Biochemist: The target is a nonstructural protein.

Target sequence: MAHSDAVYVIHDRLINADVFMFMAQHDGIAKGHLHSFCNRCRRTDFALYRVAAFDCVDDVMVPVNAERVYLCDAKPEYLEQEDGNFEA

Starting minibinder sequence: MSEEERRREEERERDREVMKEAQEAVKEFREEYPEGESGLSAEEKVRILQERLADLAEQLSPAARILLIAYVLEKMGISLGFSEEGLRLLR

Predicted structure:
């Protein structure tokens, strides 16, 4: 089966701008990146978009498309709790 | 084969050739300016790299340019990962 990767952006809804760009092998991995990003920023006002798809042929990236596709918004439960582990 | 199919094949072939050269240029840049040795800021590195990639990026289709930008961010990523300034410089 052909292996495909894609390019994603994290869109900050408070300032209406894309603020982070990365590559991942599929949307599930990209959602994990969004989750981690929210925890680093300590807020969830972000959305995830896929903006391009590509194949790697002999380590060279070859575009498949450049469609901007909405995937999801971040959820409040993405934020980890930092207060409750006094006893582990 | 239609004329449009020929043009798309030529674009894909050009993208592959130019992207290979661009990816090599990024790898060479990273070897020339190793992390922690150059004294250059992340902004200075991005500016130099943009100047080196300008002609190649201009030859790429819009889709391939997105890939090159993402590749540069990934390879320079720790210094640019959450920086608004770094993302703006690559637009």
């Amino acid at each position: 089966m052909a292996h495909s990767d894609a390019v994603y952006v994290i869109h900050d809804r408070l300032i209406n701008a894309d603020v982070f760009m990365f590559m991942a092998q599929h949307d599930g991995i990209a959602k994990g990146h969004l989750h981690s990003f929210c925890n680093r920023c300590r807020r969830t006002d972000f959305a995830l978009y896929r903006v391009a798809a590509f194949d790697c042929v002999d380590d060279v990236m070859v575009p498949v498309n450049a469609e901007r596709v909405y995937l999801c918004d971040a959820k409040p439960e993405y934020l980890e709790q930092e207060d409750g582990n006094f006893e582990a | 084969m239609s004329e449009e199919e020929r043009r798309r094949e030529e674009e894909r072939e050009r993208d592959r050739e130019v992207m290979k050269e661009a990816q090599e240029a990024v790898k060479e840049f990273r070897e020339e300016y190793p992390e922690g040795e150059s004294g250059l800021s992340a902004e200075e590195k991005v500016r130099i790299l943009q100047e080196r990639l300008a002609d190649l990026a201009e030859q790429l289709s819009p889709a391939a340019r997105i890939l090159l930008i993402a590749y540069v961010l990934e390879k320079m990523g720790i210094s640019l990962g959450f920086s608004e300034e770094g993302l703006r410089l690559l637009r």

Structural biologist: Every structure here, like every gain, loss or tie, is computed rather than measured.

Biochemist: Judge the first trial, with binder mutations Arg16Met, Met19Glu, Tyr71Phe and Leu87Met: does predicted binding drop?

Structural biologist: Yes, sharply, and no reliable pose emerges. In the starting binder, Arg16 forms a salt bridge with target Asp58, Met19 lies against target Val60 and Met61, and Tyr71 and Leu87 touch target Met61 and Val19, respectively. Removing the bridge while putting a charge against nonpolar side chains may be the cost.

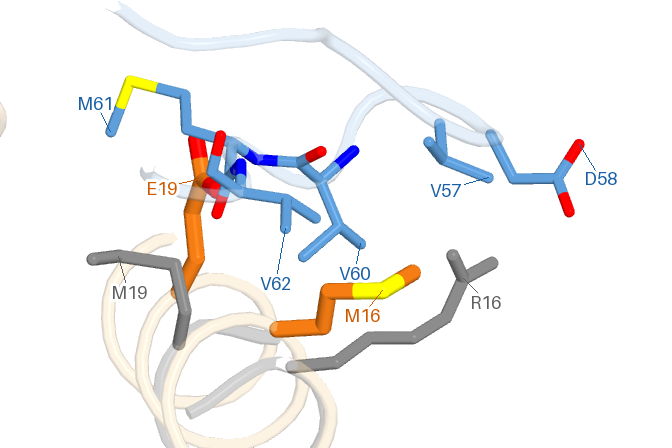
Met19Glu and Arg16Met, laid onto the earlier pose near target Asp58, Val60 and Met61, with old side chains gray, new ones orange and target residues blue. Each close-up shows one of several predicted models, with close polar atoms joined by dashes; only those that persist from model to model count as bonds in the text.

Biochemist: I'm curious whether Arg16Lys, Gln23Tyr, Ile66Phe and Glu74Ile are predicted to hold the target more firmly.

Structural biologist: No, far less firmly, and the binder's placement becomes uncertain. Its Gln23 normally hydrogen-bonds to the backbone of target Asp59 and Met61, while its Ile66 fits against target Val7 and Ala52. Aromatic rings may suit neither spot, though the other mutations could contribute.

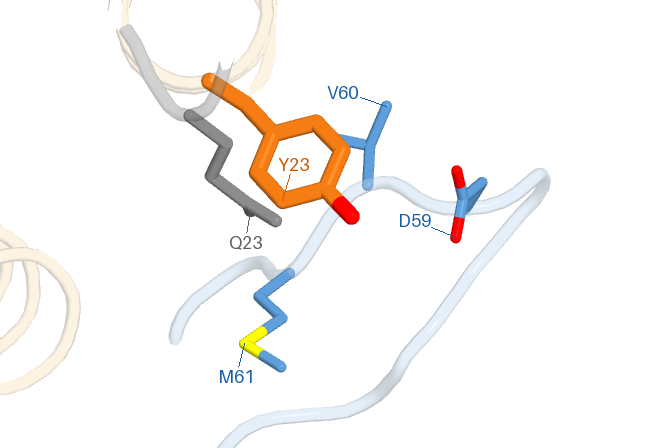
Gln23Tyr beside target Asp59, Val60 and Met61.

Biochemist: Is the computed effect of Arg16Phe, Leu67Trp and Phe82Gly on affinity positive, negative or null?

Structural biologist: Strongly negative, with no dependable pose. Leu67, on the binder's third helix, nestles among target Phe54, Met61, Val62 and Pro63, where tryptophan may be too large. Glycine at binder loop position 82 also removes the ring that meets target Phe37.

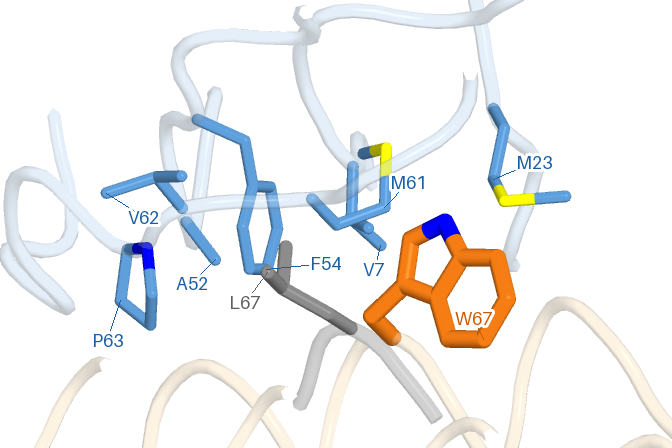
Leu67Trp among target Phe54, Met61, Val62 and Pro63.

Biochemist: Would Lys27Gln, Ile66Asn and Leu73Arg be a predicted gain or loss for binding?

Structural biologist: A large loss, leaving the complex unresolved. Binder Lys27 has no lasting contact to lose, but Ile66 covers target Val7 and Ala52, and Leu73 covers target Met21. Polar or charged replacements probably match that greasy surface poorly.

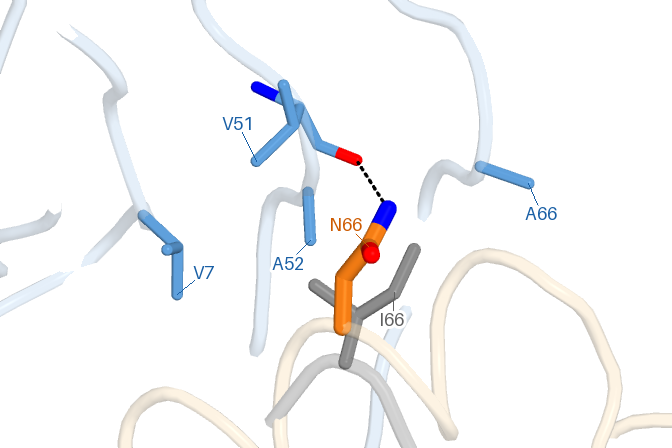
Ile66Asn near target Val7 and Ala52.

Biochemist: Judge Arg16Met, Gln23His, Leu68Tyr and Ala70Trp: does modelled binding drop?

Structural biologist: Yes, steeply, and there is no trustworthy pose to inspect. The binder's small Ala70 sits against target Val7, Met21 and Met23, so tryptophan could wedge the third helix away. Binder Leu68 only grazes target Met61, while the mutations at 16 and 23 put polar contacts at risk.

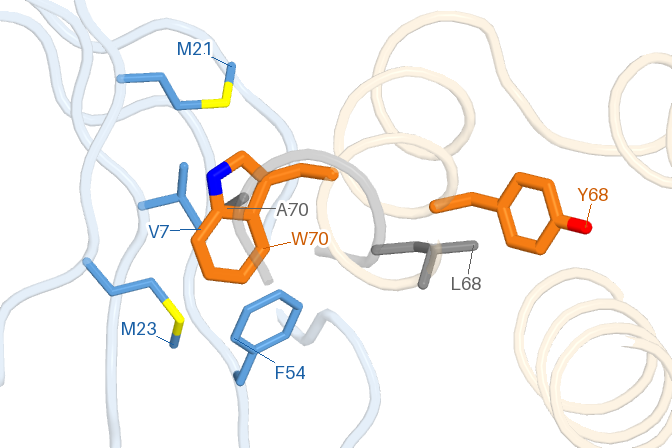
Ala70Trp and Leu68Tyr near target Val7, Met21, Met23 and Phe54.

Biochemist: Do you expect Ile66Lys, Ile69Asn and Gly77Lys to leave the target bound more firmly?

Structural biologist: No, much less firmly, so the starting sequence remains the best design so far. Binder Ile66 and Ile69 face the patch formed by target Val7, Ala52 and Met21. No clear pose results, but burying lysine or asparagine there would plausibly strip away their water without supplying polar partners.

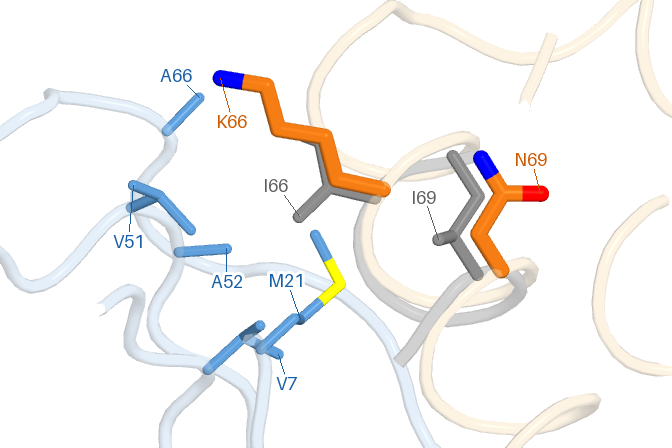
Ile66Lys and Ile69Asn near target Val7, Met21 and Ala52.

Biochemist: Is the effect of Arg16Tyr, Leu67Val, Leu80Gly and Phe82Leu on predicted affinity positive, negative or null?

Structural biologist: Positive, and this becomes the best design so far. Binder Tyr16 gives up the salt bridge but spreads across target Val57, Val60 and Val62, a nonpolar surface suited to a ring. The binder's smaller Val67 still reaches target Phe54 and Met61. In its loop, position 82 switches from target Phe37 to Met21, and Gly80 brushes target Phe20. Binder Asp15 also picks up target Pro63. The tyrosine's broader packing may help, but no mutation can be credited alone.

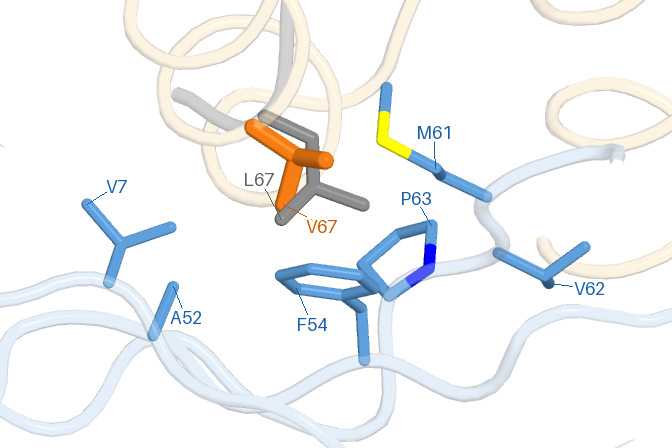
Leu67Val beside target Phe54 and Met61.

Biochemist: From that design, would Tyr16Met, Met19Tyr, Ala63Asn and Ile66Val be a gain or a loss?

Structural biologist: A heavy predicted loss, without a credible pose. The binder gives up its ring over the target's valines and shortens its side chain facing target Val7 and Ala52. Its Ala63, close against target Pro63 and Ala66, also grows larger and polar. Any of these could spoil the fit.

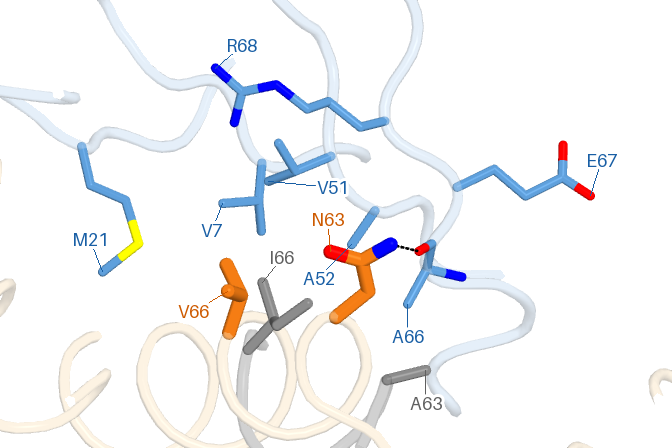
Ile66Val and Ala63Asn near target Val7, Ala52 and Ala66.

Biochemist: Judge Arg12Glu, Tyr16Arg, Val67Leu and Leu82Arg: does computed binding drop?

Structural biologist: Yes, greatly, and the binder finds no definite position. Two mutations restore starting residues. Of the others, Arg12Glu puts an acid where the binder had a salt bridge to target Asp55, and Leu82Arg puts a charge where leucine met target Met21. Both are plausible liabilities.

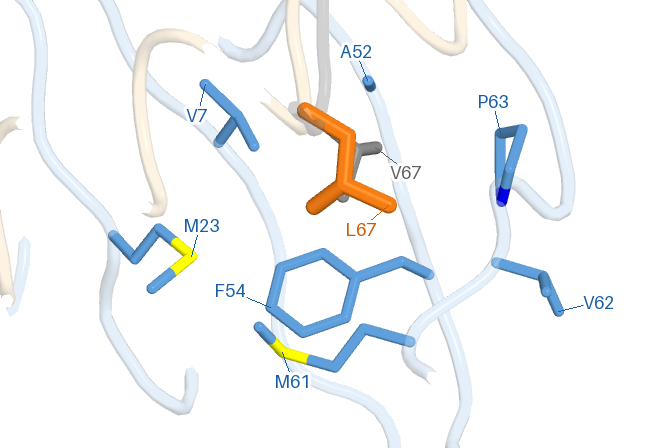
Val67Leu among target Phe54, Met61, Val62 and Pro63.

Biochemist: I'm curious whether Gln23Phe, Tyr71Gln and Leu73Phe tighten the predicted grip.

Structural biologist: No, they loosen it considerably, and the pose is in doubt. Phenylalanine's side chain cannot reproduce binder Gln23's hydrogen bonds to the target backbone. The binder also loses Tyr71's ring against target Met61 and gains bulk beside target Met21, so the blame may be shared.

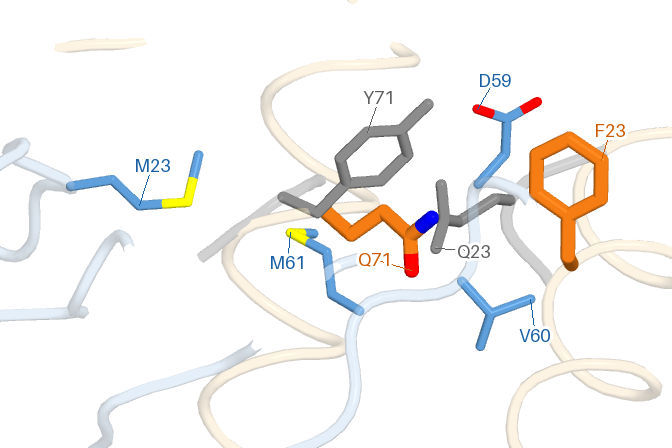
Gln23Phe and Tyr71Gln near target Met23, Asp59 and Met61.

Biochemist: Is the modelled effect of Arg12Asn, Ile66Asn, Leu82Phe and Glu84Arg positive, negative or null?

Structural biologist: Very negative, with no convincing complex. Asparagine again brings a polar group to target Val7 and Ala52, and binder position 12 loses the charge that paired with target Asp55. Those seem likelier causes than the change at binder Glu84, which has no stable contact.

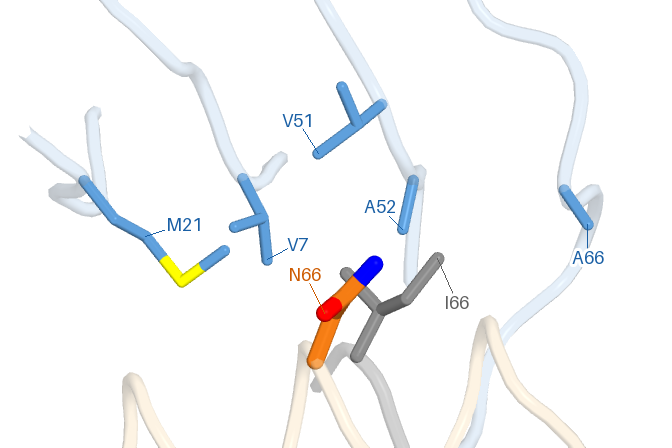
Ile66Asn beside target Val7, Met21 and Ala52.

Biochemist: Would Ala70Ile, Leu73Tyr and Ser79Leu be a gain or a loss for expected binding?

Structural biologist: A large loss. All three enlarge binder residues near target Met21, and Ala70 also abuts target Val7 and Met23. Crowding would fit the earlier trial containing Ala70Trp, although neither yields a pose firm enough to confirm it.

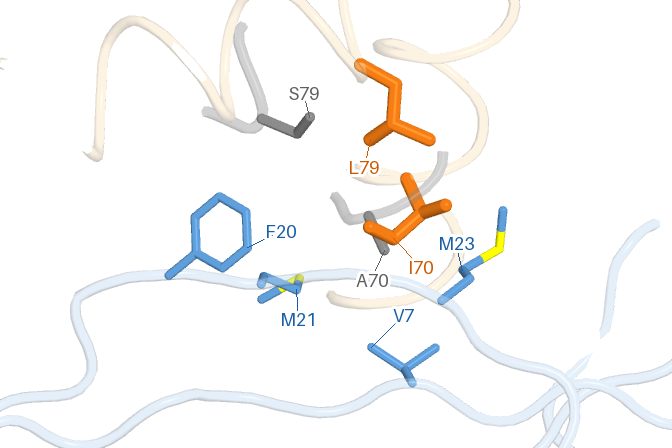
Ala70Ile and Ser79Leu near target Val7, Phe20, Met21 and Met23.

Biochemist: Judge Ile69Leu, Ile78Ala and Leu87Lys: does predicted binding drop?

Structural biologist: No, it climbs, and all three carry forward into the best design so far. Binder Leu69 rests against target Met21, which isoleucine only skimmed. Ala78 stays clear of the target, and Lys87 gives up leucine's contacts with target Val19 and Met21. Meanwhile, binder Ser79 gains hydrogen bonding to the backbone of target Met21, and binder Leu82 reaches target Asp18. The loop may settle better along that target strand, though which mutation allows this is unclear.

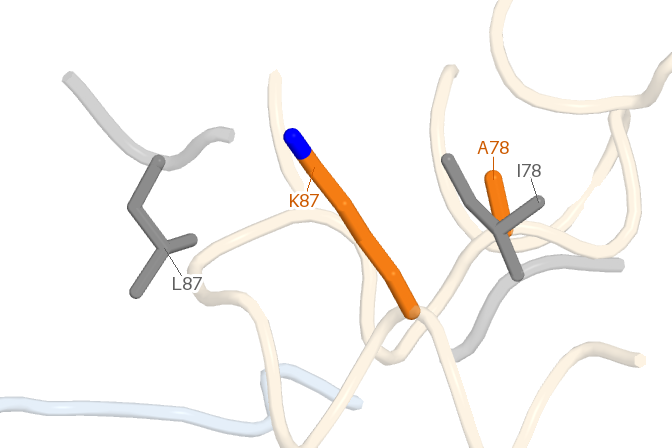
Leu87Lys and Ile78Ala, with the old binder laid onto the new pose.

Biochemist: Are Ala54Glu, Ala64Gly and Arg65Lys predicted to hold the target more firmly than that design does?

Structural biologist: No, about as firmly, and they are not kept. Binder positions 54 and 65 make no persistent contact before or after. Gly64 only grazes target Pro63, and binder Ala63 shifts from that proline to target Asn65, while binder Met19 picks the proline up. These small exchanges may cancel.

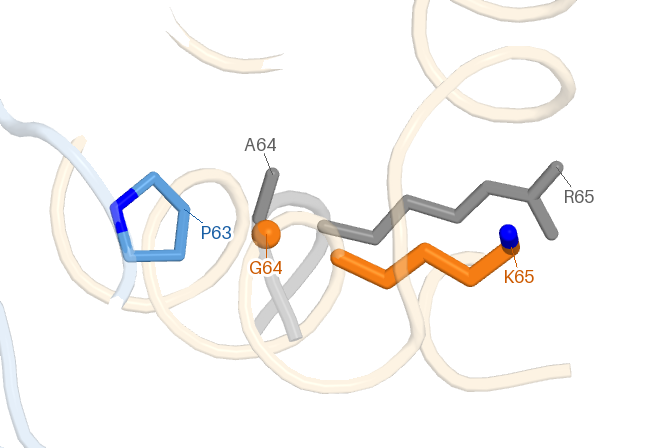
Ala64Gly and Arg65Lys near target Pro63.

Biochemist: Is the effect of Arg12Ile, Tyr16Glu, Ala70Gly and Leu89Ala on computed affinity positive, negative or null?

Structural biologist: Negative. Binder position 12 loses its hydrogen bond to the backbone of target Pro63, and Glu16 keeps only Val62 among the target's valines. Gly70 scarcely reaches the surface alanine covered, and Ala89 retains target Phe37 but loses Cys41. Thinner packing across the interface probably accounts for the decline.

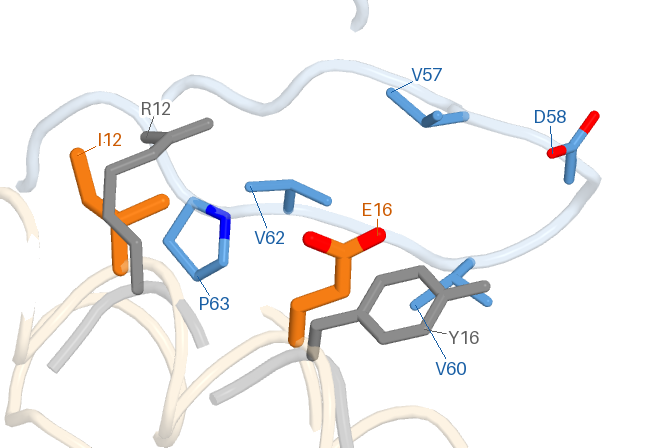
Tyr16Glu and Arg12Ile near target Val57, Val60, Val62 and Pro63.

Biochemist: Would Met19Tyr, Lys20Phe and Gly80Glu be a gain or a loss?

Structural biologist: A major predicted loss, with the binding arrangement unsettled. Binder Met19 and Lys20 both lean on target Val60, where rigid rings may fit less well than flexible chains. Replacing Gly80 could also disturb the binder loop beside target Val19 and Phe20.

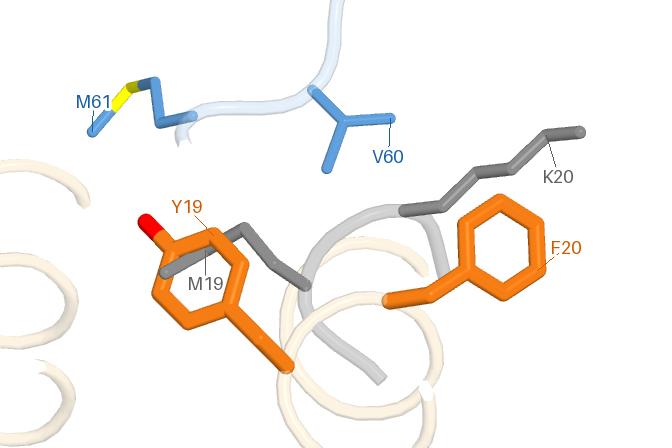
Met19Tyr and Lys20Phe beside target Val60 and Met61.

Biochemist: Judge Tyr16Arg, Ala63Arg, Leu82Arg and Ser83Val: does modelled binding drop?

Structural biologist: Yes, a long way, even though binder Arg63 and Val83 broaden their contacts. Arg16 recovers the salt bridge to target Asp58 but loses target Val60. Arg82 abandons leucine's packing along target Asp18 through Met21. Binder Glu84 gains a hydrogen bond to the backbone of target Asp18, but that brings like charges together. Lost packing and repulsion may outweigh the additions.

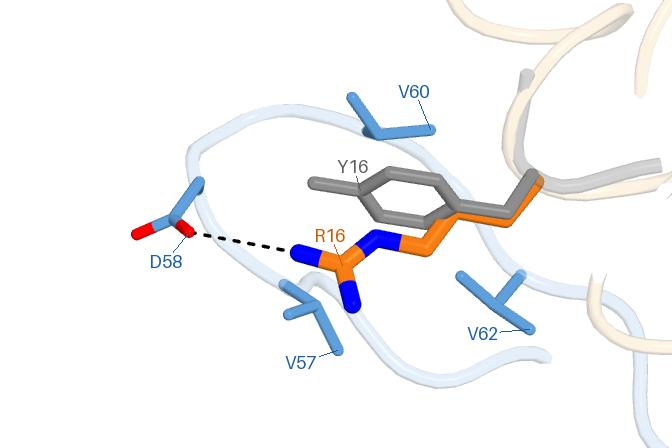
Tyr16Arg near target Val57, Asp58, Val60 and Val62.

Biochemist: I'm curious whether Arg12Ala, Gln23Arg, Ser83Gly and Glu85Arg give firmer predicted binding.

Structural biologist: No, far weaker. Binder Arg23 still hydrogen-bonds to the backbone of target Asp59 but lets go of Met61. Ala12 loses the bond to target Pro63, and positions 83 and 85 leave target Val19. Binder Ser79 also loses its backbone pairing with target Met21. Together, these losses suggest that bonds to the target's backbone matter.

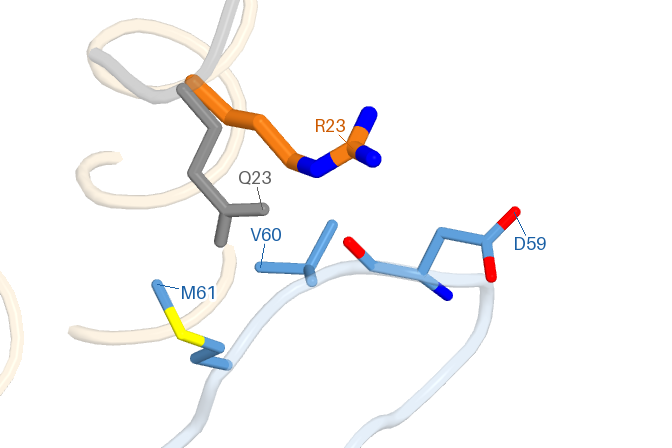
Gln23Arg beside target Asp59, Val60 and Met61.

Biochemist: Is the expected effect of Lys20Asp, Leu69Ile, Leu73Trp and Ser79Phe on affinity positive, negative or null?

Structural biologist: Negative. Binder Asp20 and Ile69 keep the old contacts, but Trp73 no longer rests on target Met21. Binder Phe79 touches target Phe20 and Arg40 while forfeiting serine's hydrogen bonds to target Met21. The weakened hold around that methionine is the likeliest cause.

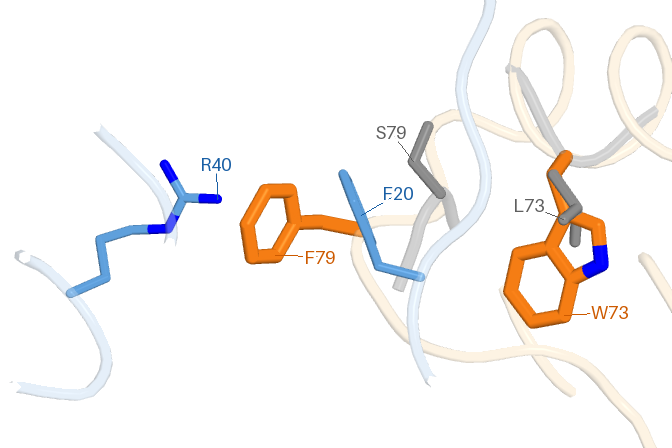
Ser79Phe and Leu73Trp with target Phe20 and Arg40, the old binder laid onto the new pose.

Biochemist: Which design is best overall?

Structural biologist: The one carrying Arg16Tyr, Leu67Val, Leu80Gly and Phe82Leu, followed by Ile69Leu, Ile78Ala and Leu87Lys. It is predicted to bind far better than the start, with a confidently modelled interface.

Final sequence: MSEEERRREEERERDYEVMKEAQEAVKEFREEYPEGESGLSAEEKVRILQERLADLAEQLSPAARIVLLAYVLEKMGASGGLSEEGKRLLR

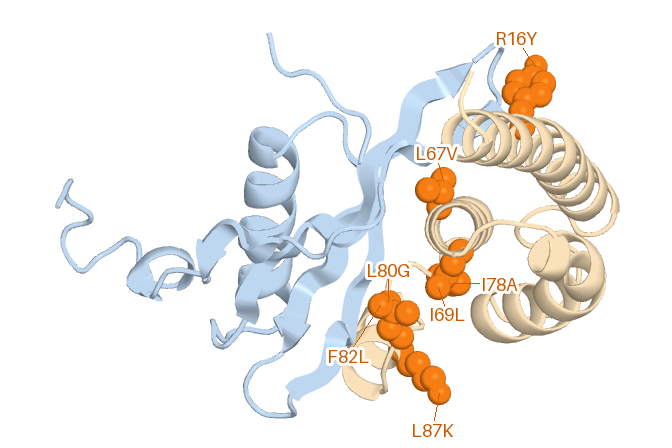
The final complex, with the target pale blue, the binder pale orange and side chains that differ from the start as orange spheres.

Biochemist: What does this target want from a binder?

Structural biologist: The predictions favor closely fitted nonpolar packing supported by hydrogen bonds to the target's backbone, although grouped mutations make each preference an inference. On the binder's first helix, that means tyrosine at 16 across the target's valines, methionine at 19, and glutamine at 23 and arginine at 12 reaching the backbone.

On its third helix, they favor aliphatic side chains at 66, 67, 69 and 73, with a small alanine at 70, covering target Val7, Met21, Met23, Ala52, Phe54 and Met61. In the binder's loop, they favor Ser79 bonding to target Met21 and Leu82 lying alongside, with Leu89 farther on against target Phe37 and Cys41.

They disfavor polar residues at binder position 66, arginine at 82, either bulk or glycine at 70, and rings at 19, 23 or 73. A salt bridge to target Asp58 appears dispensable when the nonpolar surface beside it is well covered.